The target is bacterial translation initiation factor IF-1.

Target sequence: MKNKDTIEVEGVVKATLPNALFSVKLDNGHELHATLGGRLKMHRINIMPGDRVVVNVSIYDWGKGRITYRK

Starting minibinder sequence: EEEEEAEEIIRELMRFFLDILGEMDEVGPAPTKRFERFLTRQIKKARRLEEKGLSREEMKEFVRKAVEEAKEAVRELREEAEQ

The predicted pose of the binder on its target:
Amino acid sequence: MKNKDTIEVEGVVKATLPNALFSVKLDNGHELHATLGGRLKMHRINIMPGDRVVVNVSIYDWGKGRITYRK
Amino acid sequence: EEEEEAEEIIRELMRFFLDILGEMDEVGPAPTKRFERFLTRQIKKARRLEEKGLSREEMKEFVRKAVEEAKEAVRELREEAEQ
């Protein structure tokens, strides 16, 4: 079931950050800090700078997101 | 598929707001918390109008106005930063 107050957008991981965060620059130029989504975490997916990802962004905090897919 | 849903109209508004934020991140000035809350409120208002059953055309008009207001707010922030 999709959350209506979120939107998924593509971007590129720019850096890894402390506390399991990632800096991601979305294709539209917006930069945010993202966590690794639970499914990716469960499958032990490694996210590296340069990876192309899909990020779920909440309208309640435009500066944060959740990585849901690694391309 | 052929059915136009207010949901797609609202998601287009979300994408446009992200585009504005991307532009501000790249060119400046940085968005204020007040501006971010304004964007959030516009989405929430669109959701309320959808729940009330406004027509597709009424929803599009709301979105057009919301986009205009966001662009005007950005222009004002830029003018203030230049002074």
């Amino acid at each position: 079931m999709k959350n209506k107050d979120t939107i998924e957008v593509e971007g590129v991981v720019k850096a890894t950050l402390p506390n399991a965060l990632f800096s991601v620059k979305l294709d539209n130029g917006h930069e945010l800090h993202a966590t690794l989504g639970g499914r990716l975490k469960m499958h032990r997916i490694n996210i590296m700078p340069g990876d192309r990802v899909v990020v779920n962004v909440s309208i309640y905090d435009w500066g944060k997101g959740r990585i849901t897919y690694r391309k | 598929e052929e059915e136009e849903e207010a949901e797609e109209i609202i998601r287009e508004l979300m994408r446009f707001f992200l585009d504005i934020l991307g532009e501000m991140d790249e060119v400046g000035p940085a968005p204020t918390k007040r501006f971010e809350r304004f964007l959030t409120r516009q989405i929430k208002k669109a959701r309320r109008l959808e729940e009330k059953g406004l027509s597709r055309e009424e929803m599009k008009e709301f979105v057009r106005k919301a986009v205009e207001e966001a662009k005007e707010a950005v222009r004002e922030l830029r003018e203030e930063a230049e002074q």

All structures and mutation effects described here come from computation, and none has been measured in an experiment.

The first mutant carries T40V and E50D, both in the binder's second helix, and is a poorer predicted binder than the starting design. Thr40 hydrogen-bonds to the target's Trp62 and to the backbone of its Ile59. Valine has a similar shape and still rests against target Ile59 and Tyr60, but has no hydroxyl to make those bonds. This is the likelier cause, since Glu50 only grazes target Lys4, though the two mutations are not separated.

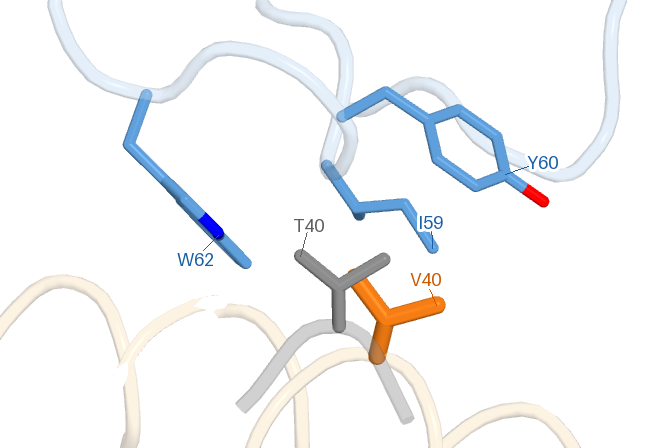
T40V beside target Ile59, Tyr60 and Trp62, with the old side chain gray, the new one orange and target residues blue. Each close-up shows one of several predicted models, with close polar atoms joined by dashes; the discussion ignores those that don't recur across predictions.

With D25S and T40L, predicted binding is greatly reduced. Asp25, in the binder's first helix, hydrogen-bonds to target His30 and the backbone of Glu31, whereas serine makes no lasting contact. Leu40 touches target Tyr60 and Trp62 but cannot replace threonine's hydrogen bonds. Losing polar anchors on both helices may explain the size of the drop.

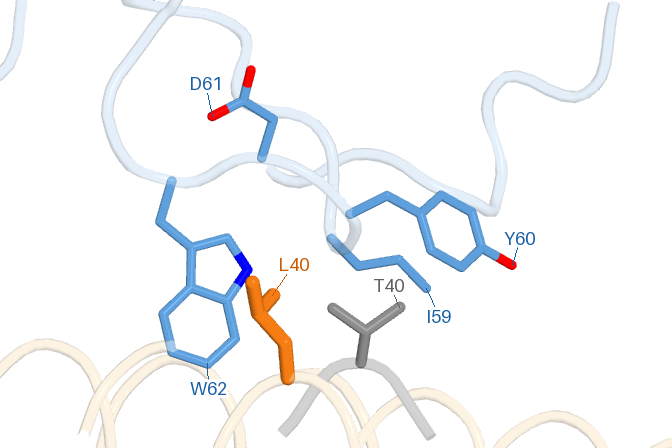
T40L with target Ile59, Tyr60, Asp61 and Trp62.

E26D is disfavored by the calculation. Binder Glu26 forms a salt bridge with target Lys25 and lies against Gly29. Aspartate keeps the charge but is one methylene shorter and reaches neither. The neighboring binder residue, Asp25, also loses its hydrogen bonds, so the cost may extend beyond the salt bridge.

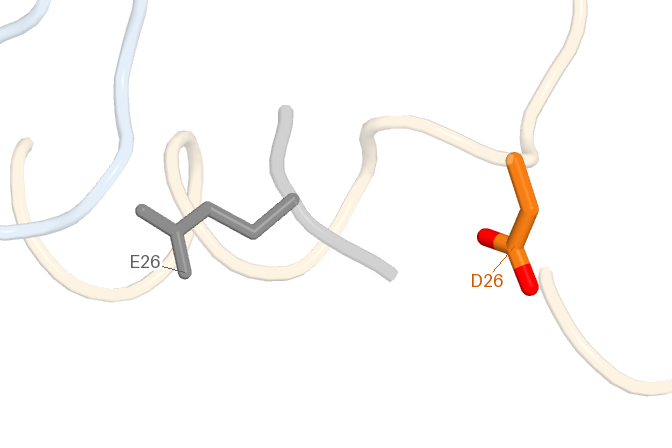
E26D, with the old binder overlaid on the new pose and no target residue near enough to draw.

Combining M14F with D25N is predicted to be harmful, and the starting design remains the current lead. Binder Met14 sits against target Ile7 and Ile59, and the larger phenylalanine also reaches Asp5, Thr6 and Trp62. Meanwhile, the neutral Asn25 only brushes the target stretch where aspartate made hydrogen bonds. Either mutation could be responsible.

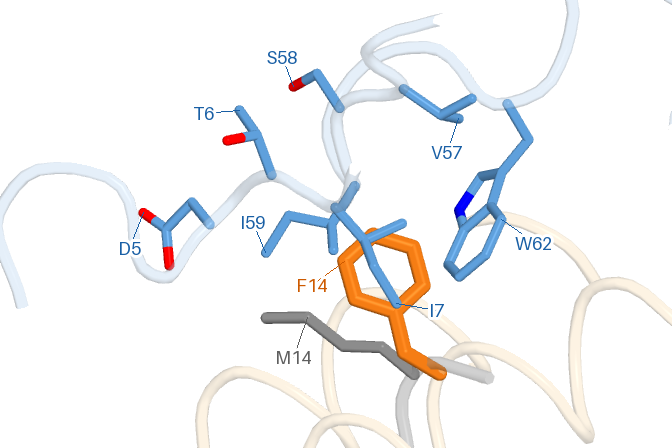
M14F among target residues including Ile7, Ile59 and Trp62.

G22A gives a better predicted binder and becomes the current lead. Glycine at this first-helix position hardly reaches the target's Asn28, Gly29 and His30, while alanine settles against all three. Its methyl group probably fills a small gap, and alanine also generally stabilizes helices relative to glycine. Elsewhere, binder Ile43 gains contact with target Trp62. The improvement comes even though binder Glu26 loses its salt bridge, suggesting that this pairing is dispensable.

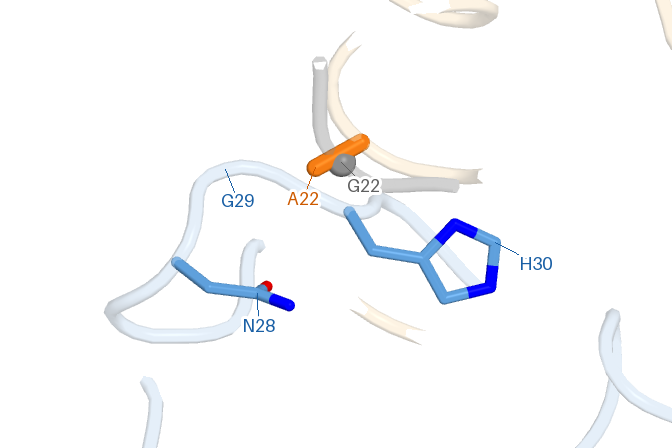
G22A facing target Asn28, Gly29 and His30.

On this Ala22 background, F17L is expected to reduce affinity. The binder's Phe17 lies against target Trp62, and the smaller leucine no longer holds that contact. An aromatic ring seems better able to reach the broad tryptophan side chain from here. Binder Asp25 also loses its contacts, and a new salt bridge from binder Lys33 to target Asp61 does not compensate.

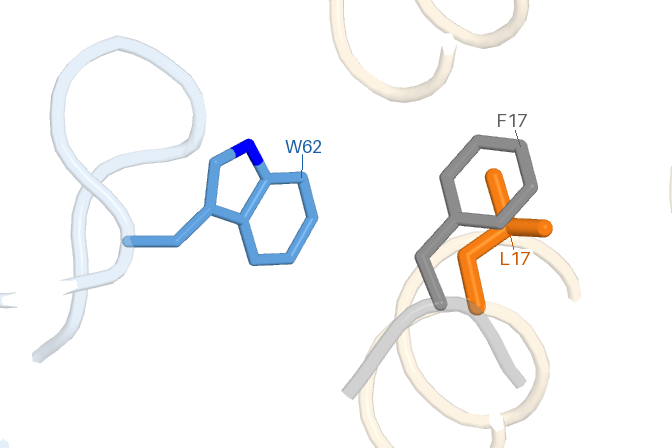
F17L next to target Trp62.

Predicted binding is reduced by I43M. Both side chains touch target Ile59 and Trp62, so the local contacts do not explain the result. Farther away, binder Met14 loses target Ile7, and binder Asp25 loses target His30. The longer, more flexible methionine may shift how the helices sit on the target.

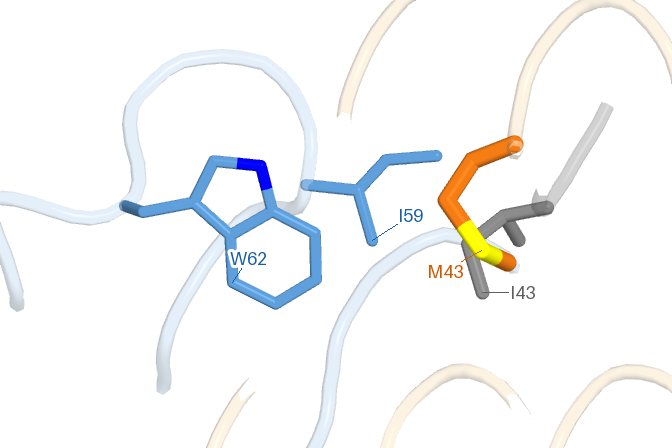
I43M with target Ile59 and Trp62.

The calculation strongly disfavors M14A. Alanine still touches target Ile7 and picks up Trp62, but gives up Ile59. Binder Lys44 also loses its salt bridge to target Asp5 and its hydrogen bond to Tyr60. Methionine's long nonpolar chain appears to fill the space between the two target isoleucines, which a methyl group cannot span.

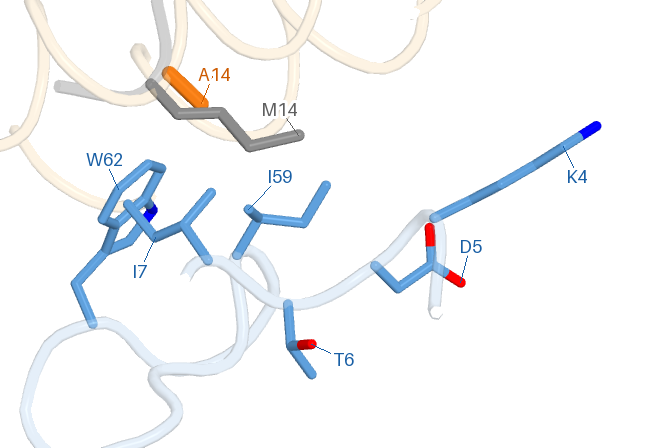
M14A among target residues including Ile7, Ile59 and Trp62.

P31A makes a much poorer predicted binder. Neither residue at this binder loop position has a persistent contact with the target, so the effect is presumably indirect. Proline restricts the backbone and may help position the nearby end of the first helix. In keeping with that idea, binder Asp25 loses its hold on target His30 and Glu31.

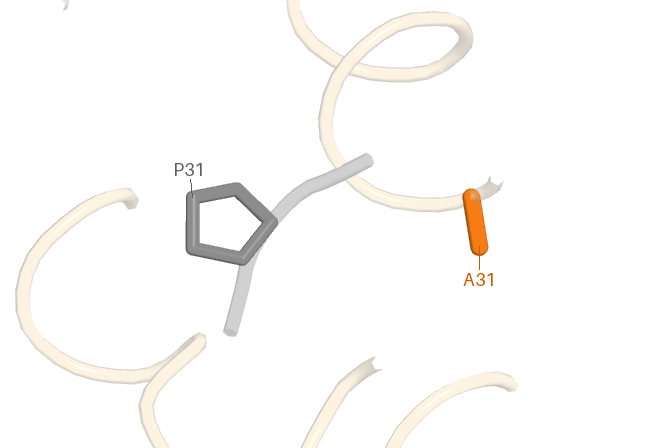
P31A, with the old binder overlaid on the new pose and no target residue within drawing range.

M14F, now made alone, is predicted to be harmful. The ring keeps target Ile7 and Ile59 and adds Thr6 and Trp62. However, binder Arg11 loses its hydrogen bond to the target's Thr6 backbone, and binder Lys44 its salt bridge to target Asp5. A bulky, rigid side chain may touch more of the target while displacing useful contacts around it.

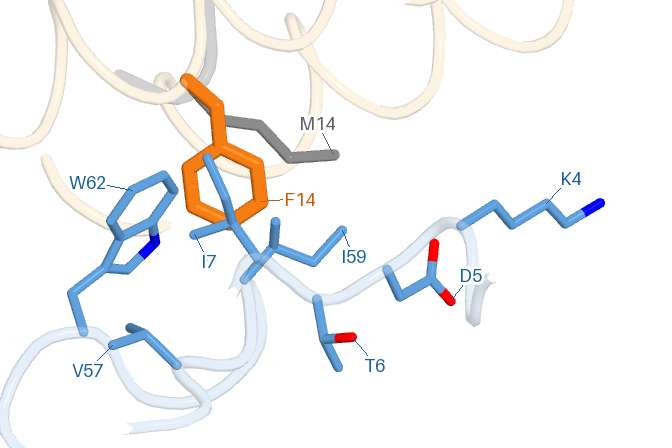
M14F with nearby target residues including Thr6, Ile7, Ile59 and Trp62.

Together, M14T and A30E are expected to reduce affinity sharply. Like alanine, Thr14 contacts target Ile7 and Trp62 but misses Ile59. Position 30, in the binder's loop, has no stable target contact before or after. The resemblance to M14A points to the shorter residue at 14, although P31A warns against assuming that a loop mutation is harmless.

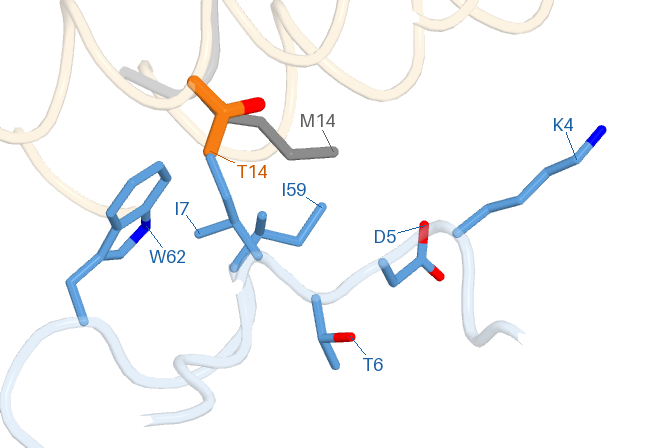
M14T near target Ile7, Ile59, Trp62 and their neighbors.

R15Y is disfavored by the calculation. Binder Arg15 leans on target Ile7. Tyrosine keeps that contact, adds the target's Val9 and hydrogen-bonds to the backbone of its Glu8, with no loss seen elsewhere. The contacts do not account for this outcome, a reminder that additional interactions need not improve a prediction.

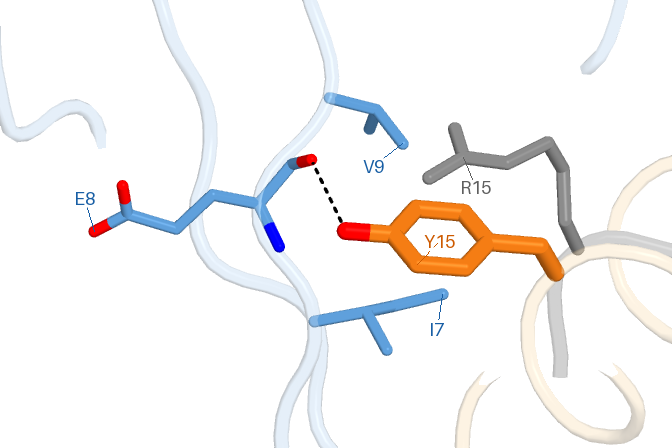
R15Y alongside target Ile7, Glu8 and Val9.

With A22H, predicted binding is greatly reduced. Histidine gains a hydrogen bond to the backbone of target Gly29 but loses alanine's contact with Asn28, and binder Asp25 comes away from target His30 and Glu31. Read alongside G22A, this suggests a shallow space that glycine underfills, alanine fits and an imidazole ring overcrowds.

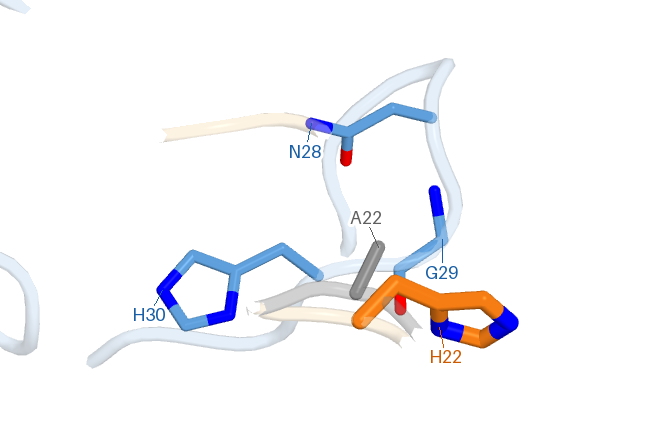
A22H facing target Asn28, Gly29 and His30.

The mutant with E7L and D25E is a poorer predicted binder than the current lead. Glu25 preserves aspartate's interactions with target His30 and Glu31, while Leu7 loses a glancing contact with target Lys4. On the other helix, binder Lys44 loses its polar links to target Asp5 and Tyr60. Those losses may matter, but cannot be assigned to either mutation.

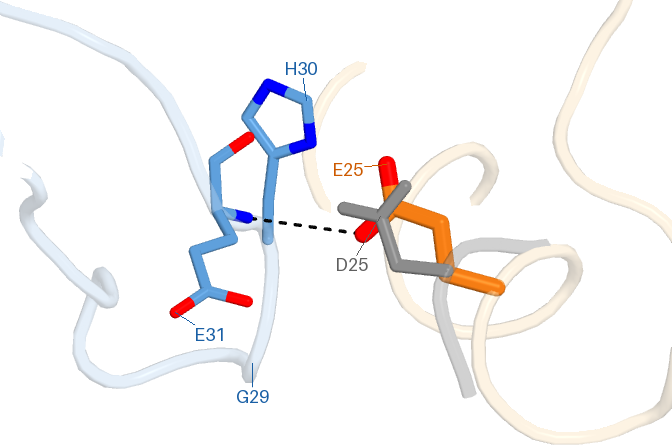
D25E beside target Gly29, His30 and Glu31.

E1S with E50R is favored by the calculation, and both join G22A in the current lead. Neither new residue contacts the target consistently, so direct interactions do not explain the gain. Replacing two glutamates makes the binder less negative and could alter its own stability or its long-range electrostatics. That is only an inference, and neither mutation can be credited alone.

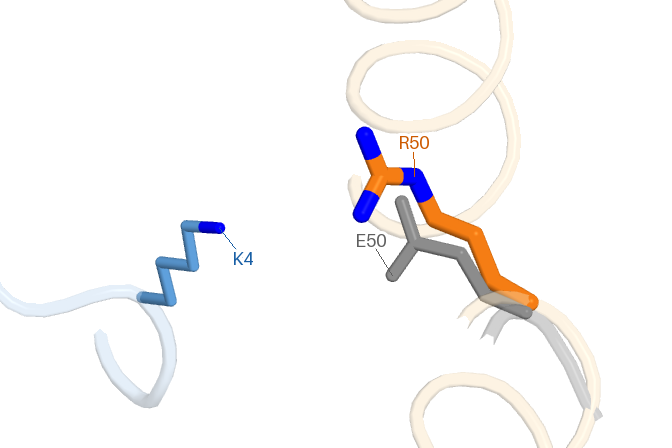
E50R shown with target Lys4.

M14A paired with D19N is predicted to be very harmful to the current lead. Asn19 retains the hydrogen bond that aspartate makes to target Asn28. Ala14 again loses target Ile59, and binder Arg15 slips away from target Ile7. Since M14A alone was strongly disfavored, it probably accounts for much of the decline.

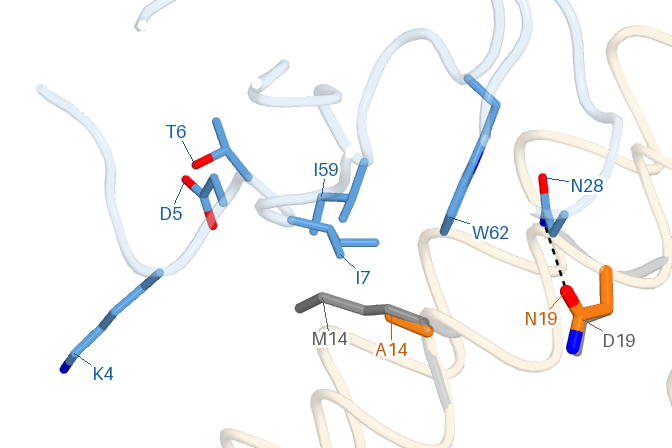
M14A and D19N with target residues including Ile7, Asn28 and Ile59.

Putting M14A together with F17L gives a much poorer predicted binder. Position 14 loses target Ile59, position 17 loses target Trp62, and binder Asp25 loses its hydrogen bonds. Each mutation was disfavored separately, and shrinking both side chains likely leaves the hydrophobic center of the interface underfilled.

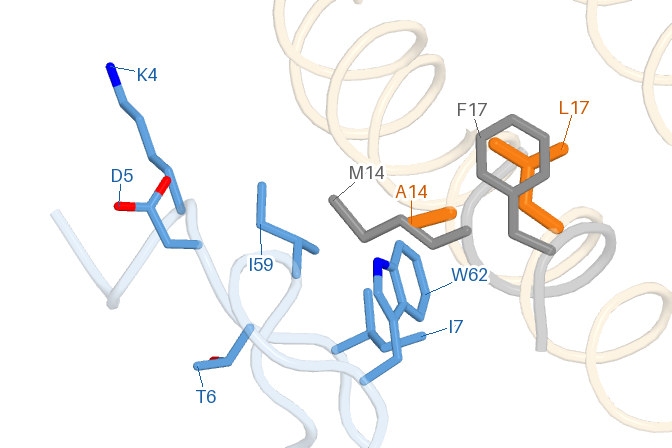
M14A and F17L with target residues including Ile7, Ile59 and Trp62.

M14S and T40A are jointly expected to reduce affinity by a large margin. The small, polar Ser14 touches only Ile7 on the target. Ala40 stays against target Ile59 and Tyr60 but, like valine and leucine before it, lacks threonine's hydrogen bonds. Both losses could contribute, and their shares are unknown.

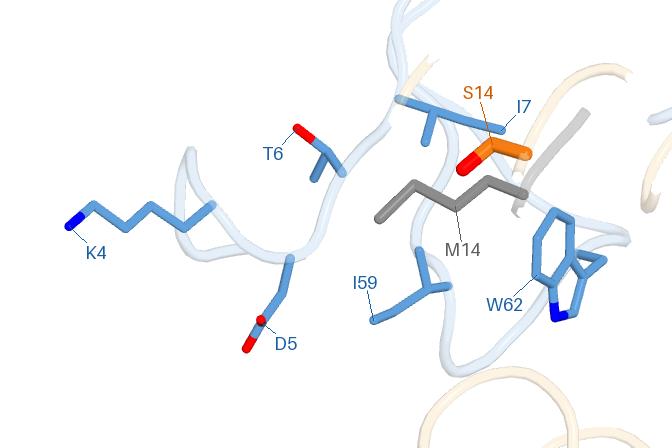
M14S among target residues including Ile7, Ile59 and Trp62.

I43M, repeated with Ser1 and Arg50 present, is again disfavored. Methionine keeps target Ile59 and Trp62, but binder Met14 once more loses target Ile7, and binder Asp25 its hydrogen bond to target His30. Seeing this on two backgrounds supports the idea that branched isoleucine helps seat the rest of the interface.

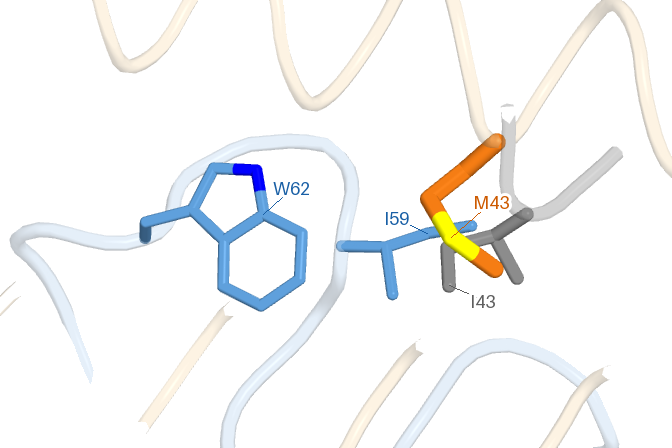
I43M beside target Ile59 and Trp62.

The best design overall carries E1S, G22A and E50R. It is a better predicted binder than the starting design, and its interface is modelled with confidence.

Final sequence: SEEEEAEEIIRELMRFFLDILAEMDEVGPAPTKRFERFLTRQIKKARRLREKGLSREEMKEFVRKAVEEAKEAVRELREEAEQ

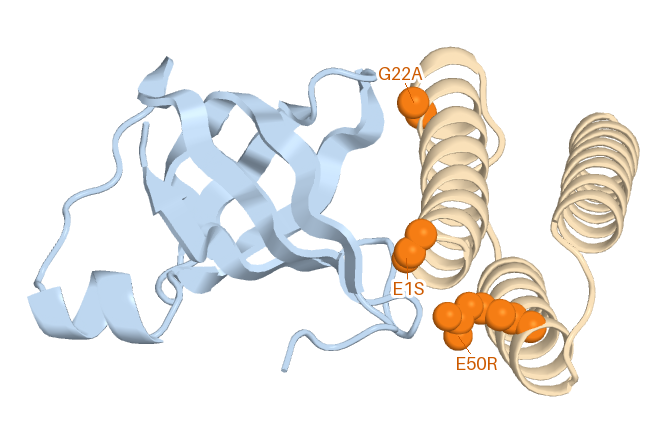
The final complex, with the target pale blue, the binder pale orange and side chains that differ from the start as orange spheres.

The predictions favor a binder that covers the target's Ile7, Ile59 and Trp62 with closely fitted nonpolar side chains. On the binder, that means a long, flexible methionine at 14, an aromatic ring at 17 and a branched isoleucine at 43, with Leu18, Leu21 and Leu39 also surrounding the tryptophan. Against the target's Asn28 to His30 stretch, a small alanine is preferred at binder position 22.

Polar contacts frame this patch. The favored design keeps Asp25 bonded to target His30 and Glu31, and Thr40 bonded to target Ile59 and Trp62, although these two binder positions were mutated only in combination with another change. Binder Lys44 and Arg47, never mutated, add links to target Tyr60 and to target Lys4 and Asp5, respectively.

The calculations argue against small residues or phenylalanine at binder position 14, leucine at 17, a bulky histidine at 22, tyrosine at 15 and methionine at 43. They also favor keeping the binder's Glu26 and its loop residue Pro31. Many disfavored mutants disturb binder Asp25 from a distance, so a new contact is most promising when the existing anchors stay in place.